# Nanobody mutations at a helical site on 4a-hydroxytetrahydrobiopterin dehydratase

An arginine, long and positively charged, stands out among the leucines and alanines of this largely helical site on the 4a-hydroxytetrahydrobiopterin dehydratase of Limnobacter. The binder was a 113-residue nanobody. All structures were modelled, and every verdict on binding came from a prediction rather than a measurement.

Target sequence: MKTPRPPSDWEGEKCRHITAKDQWSLSEIQAQLALFDGWSVQTSAQEGKALSLWRSWQPGQFGAVKAMVDCTCQLADQEDHHPEVTFSYGAIEVHWSTHSAGGISDNDWICAAKLDRLFKGLNSVET

Starting nanobody: QVQLQESGGGLVQPGGSLRLSCAASGTVIGLKAMGWYRQAPGKERELVASILGKDFTSYAESVEGRFTISRDNVKNTLYLQMNSLKPEDTAMYYCRDILRDSWGQGTQVTVSS

A model of the two together, with the target as the first chain:
Amino acid sequence: MKTPRPPSDWEGEKCRHITAKDQWSLSEIQAQLALFDGWSVQTSAQEGKALSLWRSWQPGQFGAVKAMVDCTCQLADQEDHHPEVTFSYGAIEVHWSTHSAGGISDNDWICAAKLDRLFKGLNSVET
Amino acid sequence: QVQLQESGGGLVQPGGSLRLSCAASGTVIGLKAMGWYRQAPGKERELVASILGKDFTSYAESVEGRFTISRDNVKNTLYLQMNSLKPEDTAMYYCRDILRDSWGQGTQVTVSS
Repeated sequence: MKTPRPPSDWEGEKCRHITAKDQWSLSEIQAQLALFDGWSVQTSAQEGKALSLWRSWQPGQFGAVKAMVDCTCQLADQEDHHPEVTFSYGAIEVHWSTHSAGGISDNDWICAAKLDRLFKGLNSVET
Repeated sequence: QVQLQESGGGLVQPGGSLRLSCAASGTVIGLKAMGWYRQAPGKERELVASILGKDFTSYAESVEGRFTISRDNVKNTLYLQMNSLKPEDTAMYYCRDILRDSWGQGTQVTVSS
């Protein structure tokens, strides 16, 4: 019974200790994702189980990618909640999940929202 | 735990220039995401320019080409060079550590003839 909340509400929170009872259902995740532009849920093929929340950015240059990786690492250490990060010359992809929940928890939304704040307005819309 | 103090604001004529400074003190390790924001009377605070990591910069469309963000890592100071100032640039300007969500007190910029 989780009510969708805007990213601005999540930004004010701090990651906390999580157990299996704190897991989000896929239906709850889908409702919350409607407020998280650019983010998707990765699910298992057989069961539809939520594995991670993820988003990618394509800044198009490695200097920008390195800066975004550095900032993601600092966020992860500040929250004591760490993502999987994949990057290349011009792209970065970030996955949040909570092992102790067996899927997606509040911590994943907190970190997704804070990462969006970090990268919002930092990427030029010009190409 | 980071403390930010802006300076360099003032009254300037249209077309003029100002350079804002933001001195950081306290916990200054890991200032990897810094930004300048502004708030005009009756308006919401908006991002003007940001610097991420070593030197990745971004600008609001309204200031691109006129404003330049930079950082001196030795002095732990963030700068905003503002050229070709217009009356619509009049606002209180704030420095922010984006990751810590820490703000300075602001410095007033007024562009008026």

Numbering is sequential along each chain, without an antibody scheme. All mutations were in the binder, and each candidate was built from and compared with the best design so far, called the reference.

## The nonpolar surface around target C71

The first candidate, L52Y, replaced a CDR2 leucine that lay against target A67, C71 and L122. It was computed to be strongly unfavorable. No reliable binding pose emerged, perhaps because the larger, hydroxyl-bearing ring did not fit this nonpolar patch.

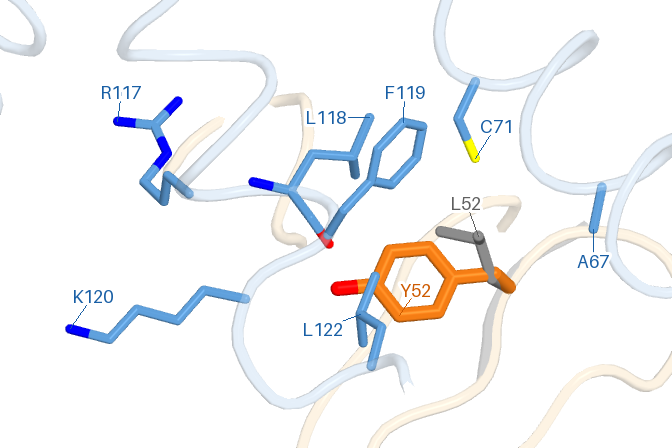
L52Y overlaid on the reference pose near target A67, C71 and L122, with the old side chain gray, the new one orange and target residues blue. Dashes in these pictures mark polar contacts in a single prediction; a bond that most other predictions lack is treated as absent in the text.

L52Q/S58N/L99I changed the same leucine, a serine grazing target G121, L122 and S124, and a CDR3 leucine resting on target C71, Q74, L75 and L118. The combination was expected to hurt severely and could not be placed with confidence. Added polarity at 52 or altered branching at 99 might have contributed.

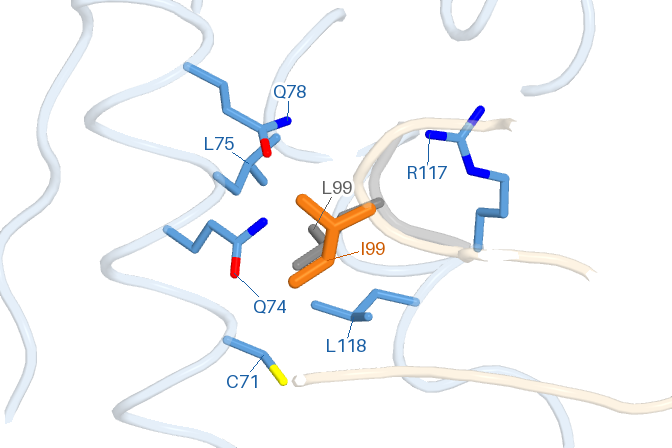
L99I overlaid on the reference pose, with target Q74, L75 and L118.

A33L enlarged a CDR1 alanine in marginal contact with target C71 and L118. This was computed to be highly unfavorable, leaving the pose uncertain. There was probably too little room for leucine.

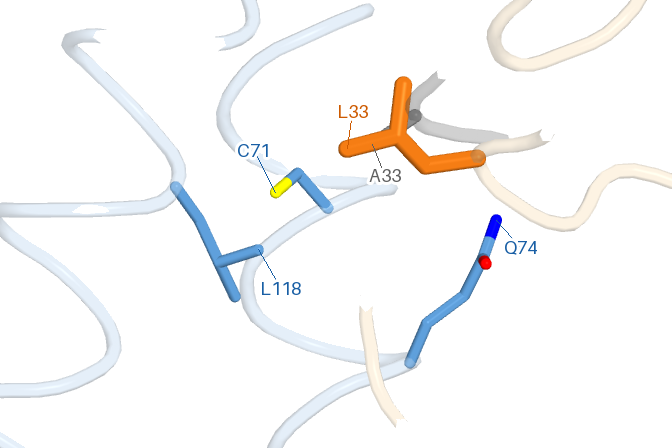
A33L beside target C71, Q74 and L118.

## CDR3 at target R117 and the flanking CDR2

I98K replaced an isoleucine that contacted target L118 and made a backbone hydrogen bond to target R117. The mutation was expected to help, and it entered the reference. Lysine kept both interactions while the pose shifted: binder K32 reached target C71, binder S58 hydrogen-bonded to the backbone of target G121, and binder G30 lost its bond to target Q74. The benefit may have come from this repositioning.

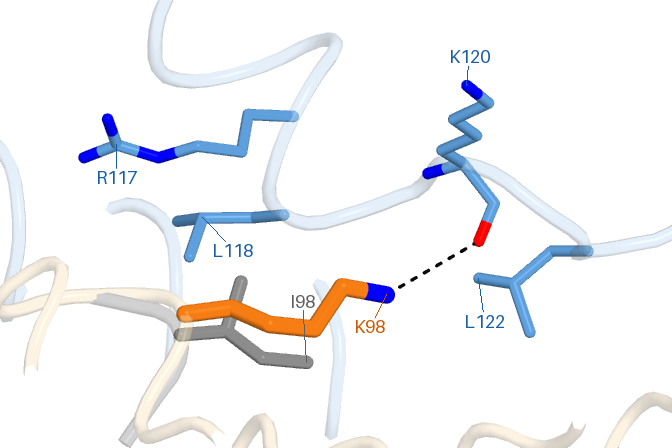
I98K with target R117, L118 and K120.

L99F altered a leucine now seated against target Q74, L75, Q78 and L118, with backbone hydrogen bonds to target Q78 and R117. The computed effect was unfavorable, and no dependable pose was found. A rigid ring may have been unable to nestle there while preserving those bonds.

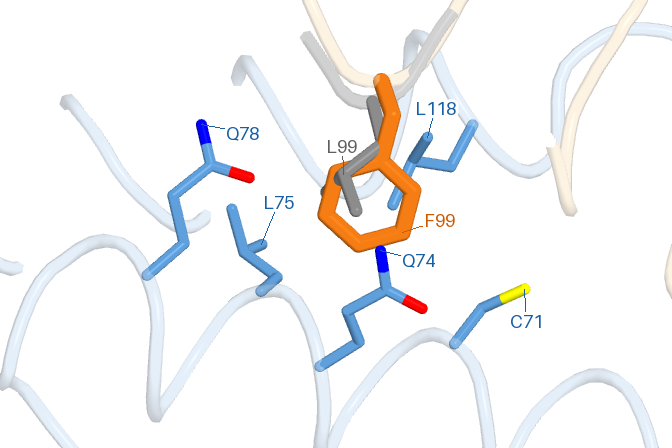
L99F among target Q74, L75, Q78 and L118.

F56I removed a CDR2 ring lying across target Q61, G63, A64 and A67. It was expected to hurt considerably, and the binding mode became uncertain. This reference may have relied on the ring to cover those small residues.

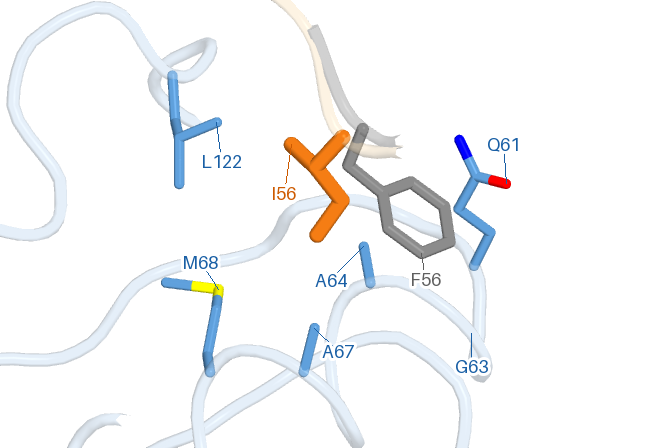
F56I overlaid on the reference pose, with target Q61, G63, A64 and A67.

In L52T/K98P/D101Y, the outgoing leucine touched target A67, M68, C71 and F119, the lysine backbone bonded to target R117, and the aspartate formed a salt bridge with that arginine. Together the mutations were computed to be very unfavorable, with no credible pose. Threonine offers less nonpolar surface, proline lacks a backbone NH and tyrosine has no charge, so any could have been responsible.

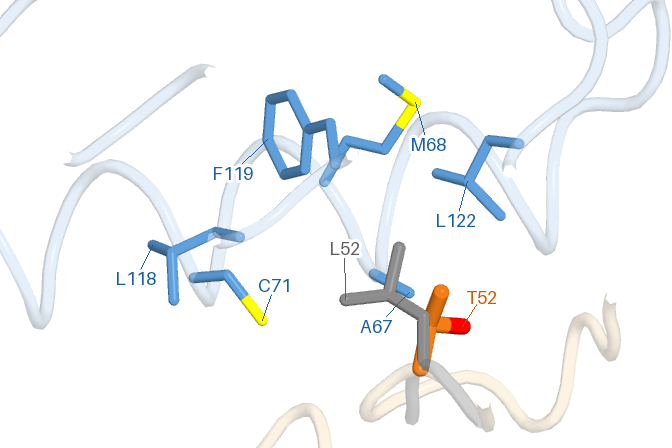
L52T overlaid on the reference pose, with target A67, M68, C71 and F119.

R96V/L99S/D101V replaced an arginine close to the like-charged target R117, the leucine against target L75 and L118, and the bridging aspartate. The set was expected to hurt badly and yielded no trustworthy pose. Any relief from repulsion was presumably outweighed by lost packing or charge pairing.

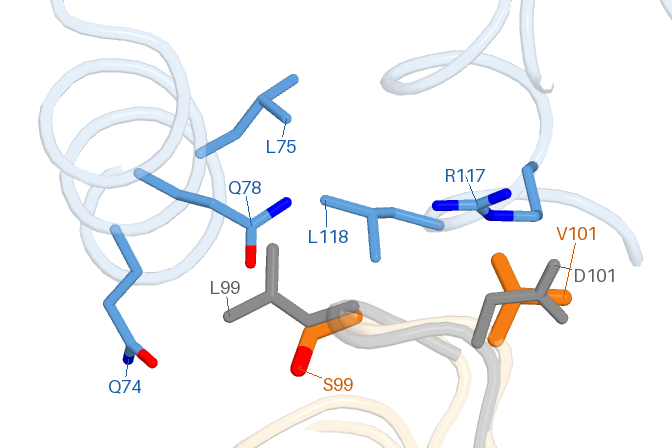
L99S and D101V overlaid on the reference pose, with target L75, R117 and L118.

D101P changed only the aspartate, which both leaned on target R117 and paired with its charge. This mutation was computed to be unfavorable. Proline scarcely reached the arginine, and binder K32 lost its salt bridge to target D70 and its contact with target C71. The missing charge was a likely cause, although proline could also have distorted the loop.

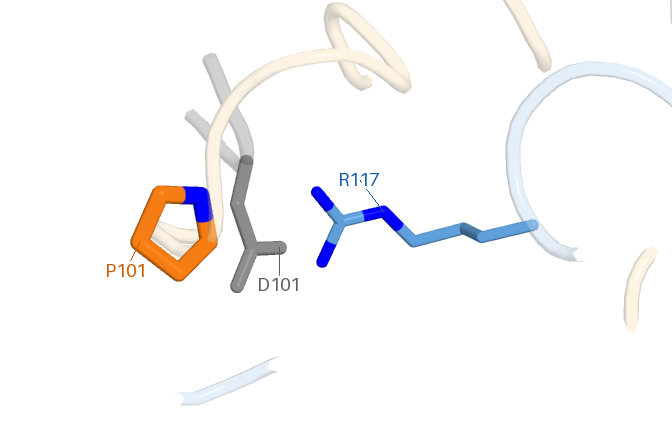
D101P next to target R117.

K98D reversed the charge of the lysine that touched target L118 and bonded through its backbone to target R117. It was expected to hurt greatly, and no pose was well supported. Despite the nearby arginine, a short carboxylate seemed poorly suited to a position adjoining the target's leucine.

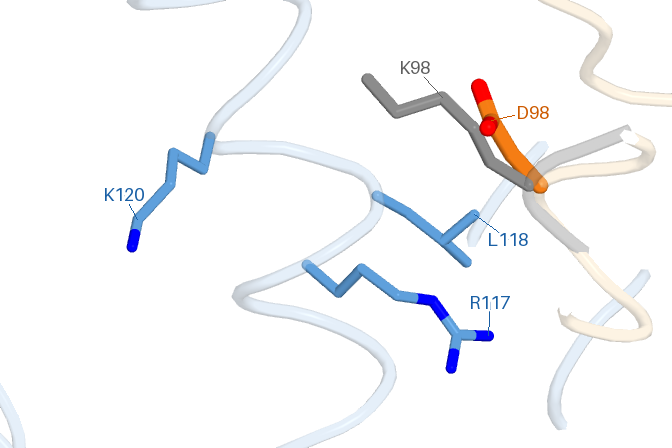
K98D with target R117, L118 and K120.

## The target loop at G121 and the neighboring helix

K32N/S58V/K98L replaced a lysine salt-bridged to target D70, the serine bonded to target G121, and the lysine beside target L118. The combination was computed to be strongly favorable and became the reference. N32 met target Q74, V58 lay against target G121 and L122, and L98 retained the backbone bond to target R117. Binder R96 gained a salt bridge to target E11, although binder D101 also approached that acid and binder L52 left target A67 and M68. Nonpolar coverage of the loop and the new charge pair may have helped, but no single mutation could be credited.

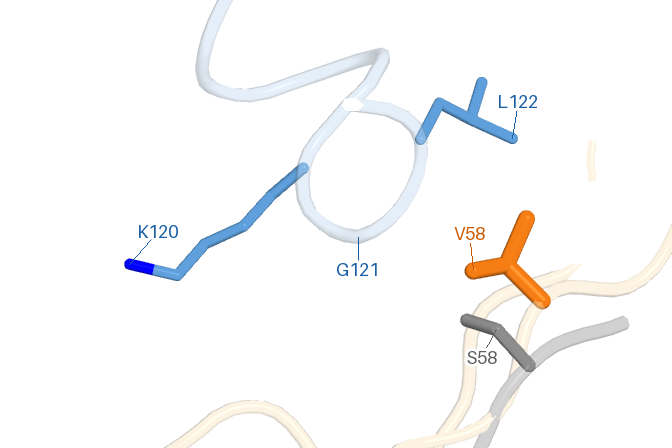
S58V against target K120, G121 and L122.

G30H/L52W/F56M changed a glycine skimming target Q74, the leucine on target C71 and F119, and the phenylalanine now on target A64 and L122. A large unfavorable effect was computed, without a convincing pose. Crowding by tryptophan would agree with the tyrosine result, though the other mutations may have mattered.

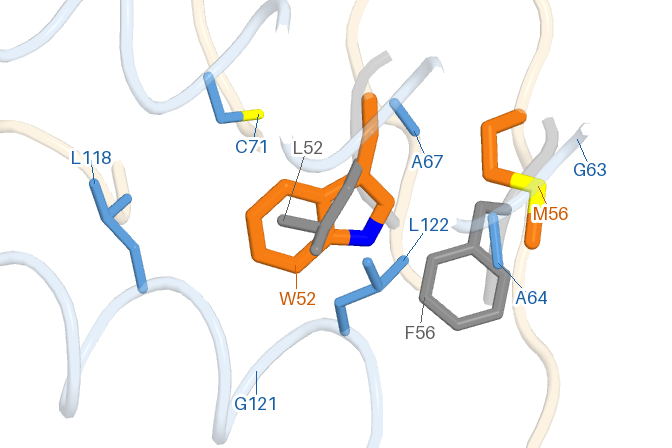
L52W and F56M with target A64, A67, C71 and L122.

G53Y added a ring at a CDR2 glycine that only brushed target A67 and C71. It was expected to hurt substantially. Tyrosine contacted target A67 and D70 and binder F56 reached target Q61, but binder L52 lost target F119. The new contacts may have come at the cost of a well-seated CDR2.

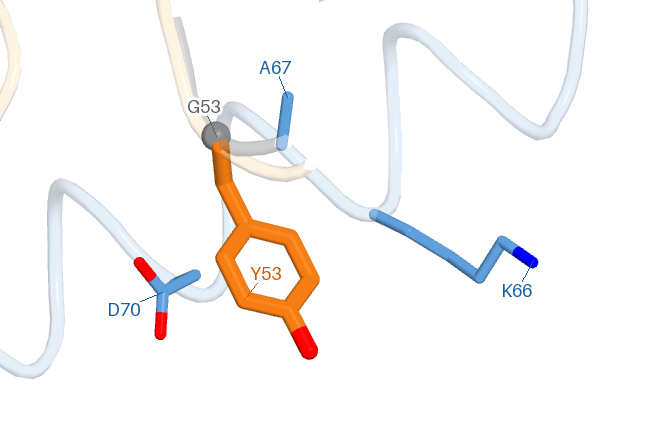
G53Y near target K66, A67 and D70.

A33G removed the methyl group lying just within reach of target C71 and L118. This was computed to be unfavorable. Glycine kept the same faint contacts, so these did not explain the result; alanine may have steadied the backbone or filled a small space.

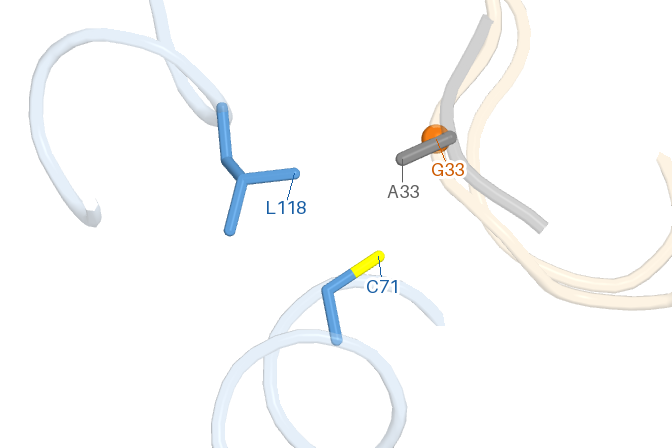
A33G beside target C71 and L118.

## Positions 99 and 56 along the target helix

L99D put a charge in place of the leucine lodged among target Q74, L75, Q78 and L118. The mutation was expected to hurt markedly. The binder adopted a different pose, in which D99 formed a salt bridge with target R117. That pairing apparently could not replace the leucine's packing.

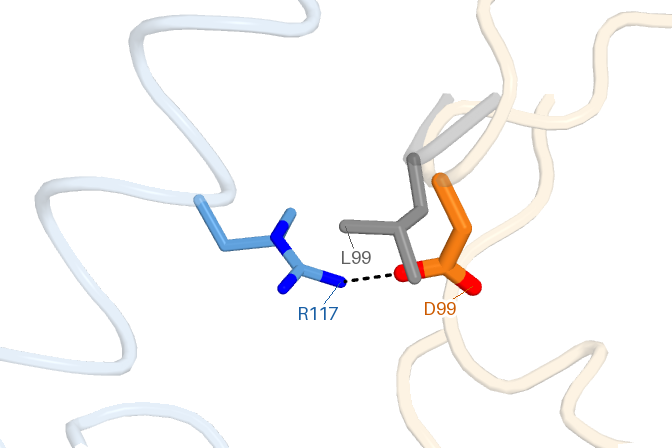
L99D and target R117, with the old binder overlaid on the new pose.

F56I was tried again, now with the phenylalanine contacting target A64 and L122. This time it was computed to be favorable and was carried forward. Isoleucine settled on target G63 and A64, binder D101 was no longer close to the like-charged target E11, and binder R96 stopped pressing on target R117. The reversal suggested that the intervening K32N/S58V/K98L had made the ring dispensable, perhaps because V58 now covered target L122.

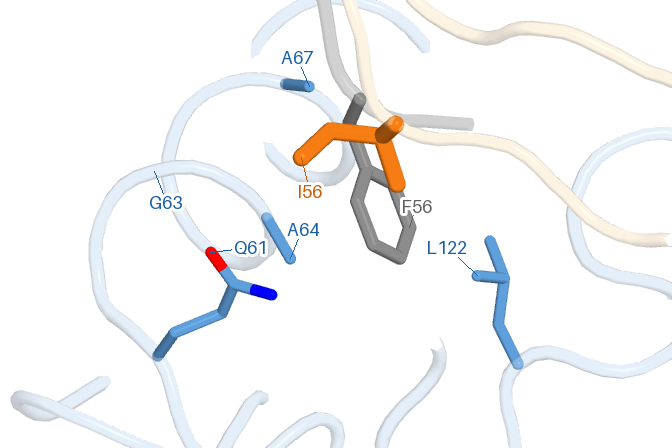
F56I with target G63, A64 and L122.

G30S/K54P/L99F altered a glycine and a lysine without persistent target contacts, along with the leucine against target L75 and L118. It was expected to hurt severely, and the pose was unresolved. This agreed with L99F alone, although the other mutations might also have disturbed their loops.

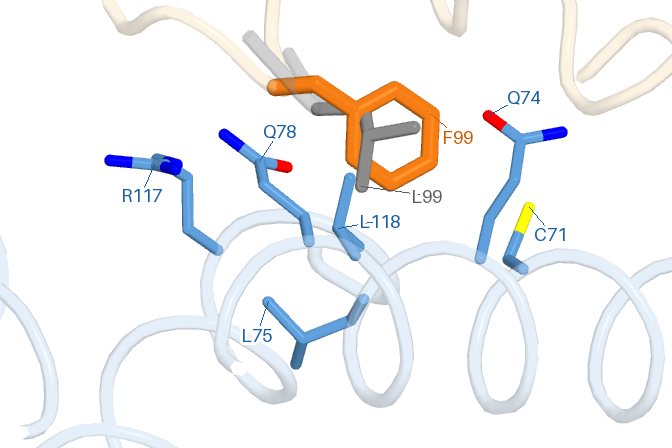
L99F with target L75, Q78 and L118.

## The interface as a whole

The best design carried K32N/F56I/S58V/I98L relative to the start. It was computed to be far more favorable, with a confidently modelled interface.

Final nanobody: QVQLQESGGGLVQPGGSLRLSCAASGTVIGLNAMGWYRQAPGKERELVASILGKDITVYAESVEGRFTISRDNVKNTLYLQMNSLKPEDTAMYYCRDLLRDSWGQGTQVTVSS

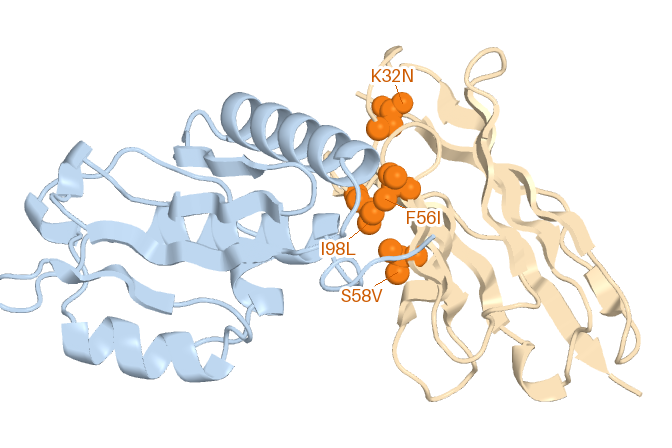
The final complex, with the target pale blue, the binder pale orange and side chains differing from the start as orange spheres.

The predictions favored a binder with two leucines at the core of the interface: L52 against target C71 and F119, and L99 among target Q74, L75, Q78 and L118. Compact nonpolar residues flanked them, with I56 on target G63 and A64, V58 on target G121 and L122, and framework L47 on target K120. The preference at 56 depended on the surrounding sequence.

CDR3 supplied the polar interactions, pairing D101 with target R117 and R96 with target E11, while the backbones of L98 and L99 bonded to target R117 and Q78, respectively. Position 98 accommodated isoleucine, lysine or leucine, all with substantial hydrocarbon portions. The predictions also favored keeping alanine at 33 and glycine at 53. They argued against aromatic rings at 52, 53 and 99, aspartate at 98 or 99, and proline in place of the acid at 101.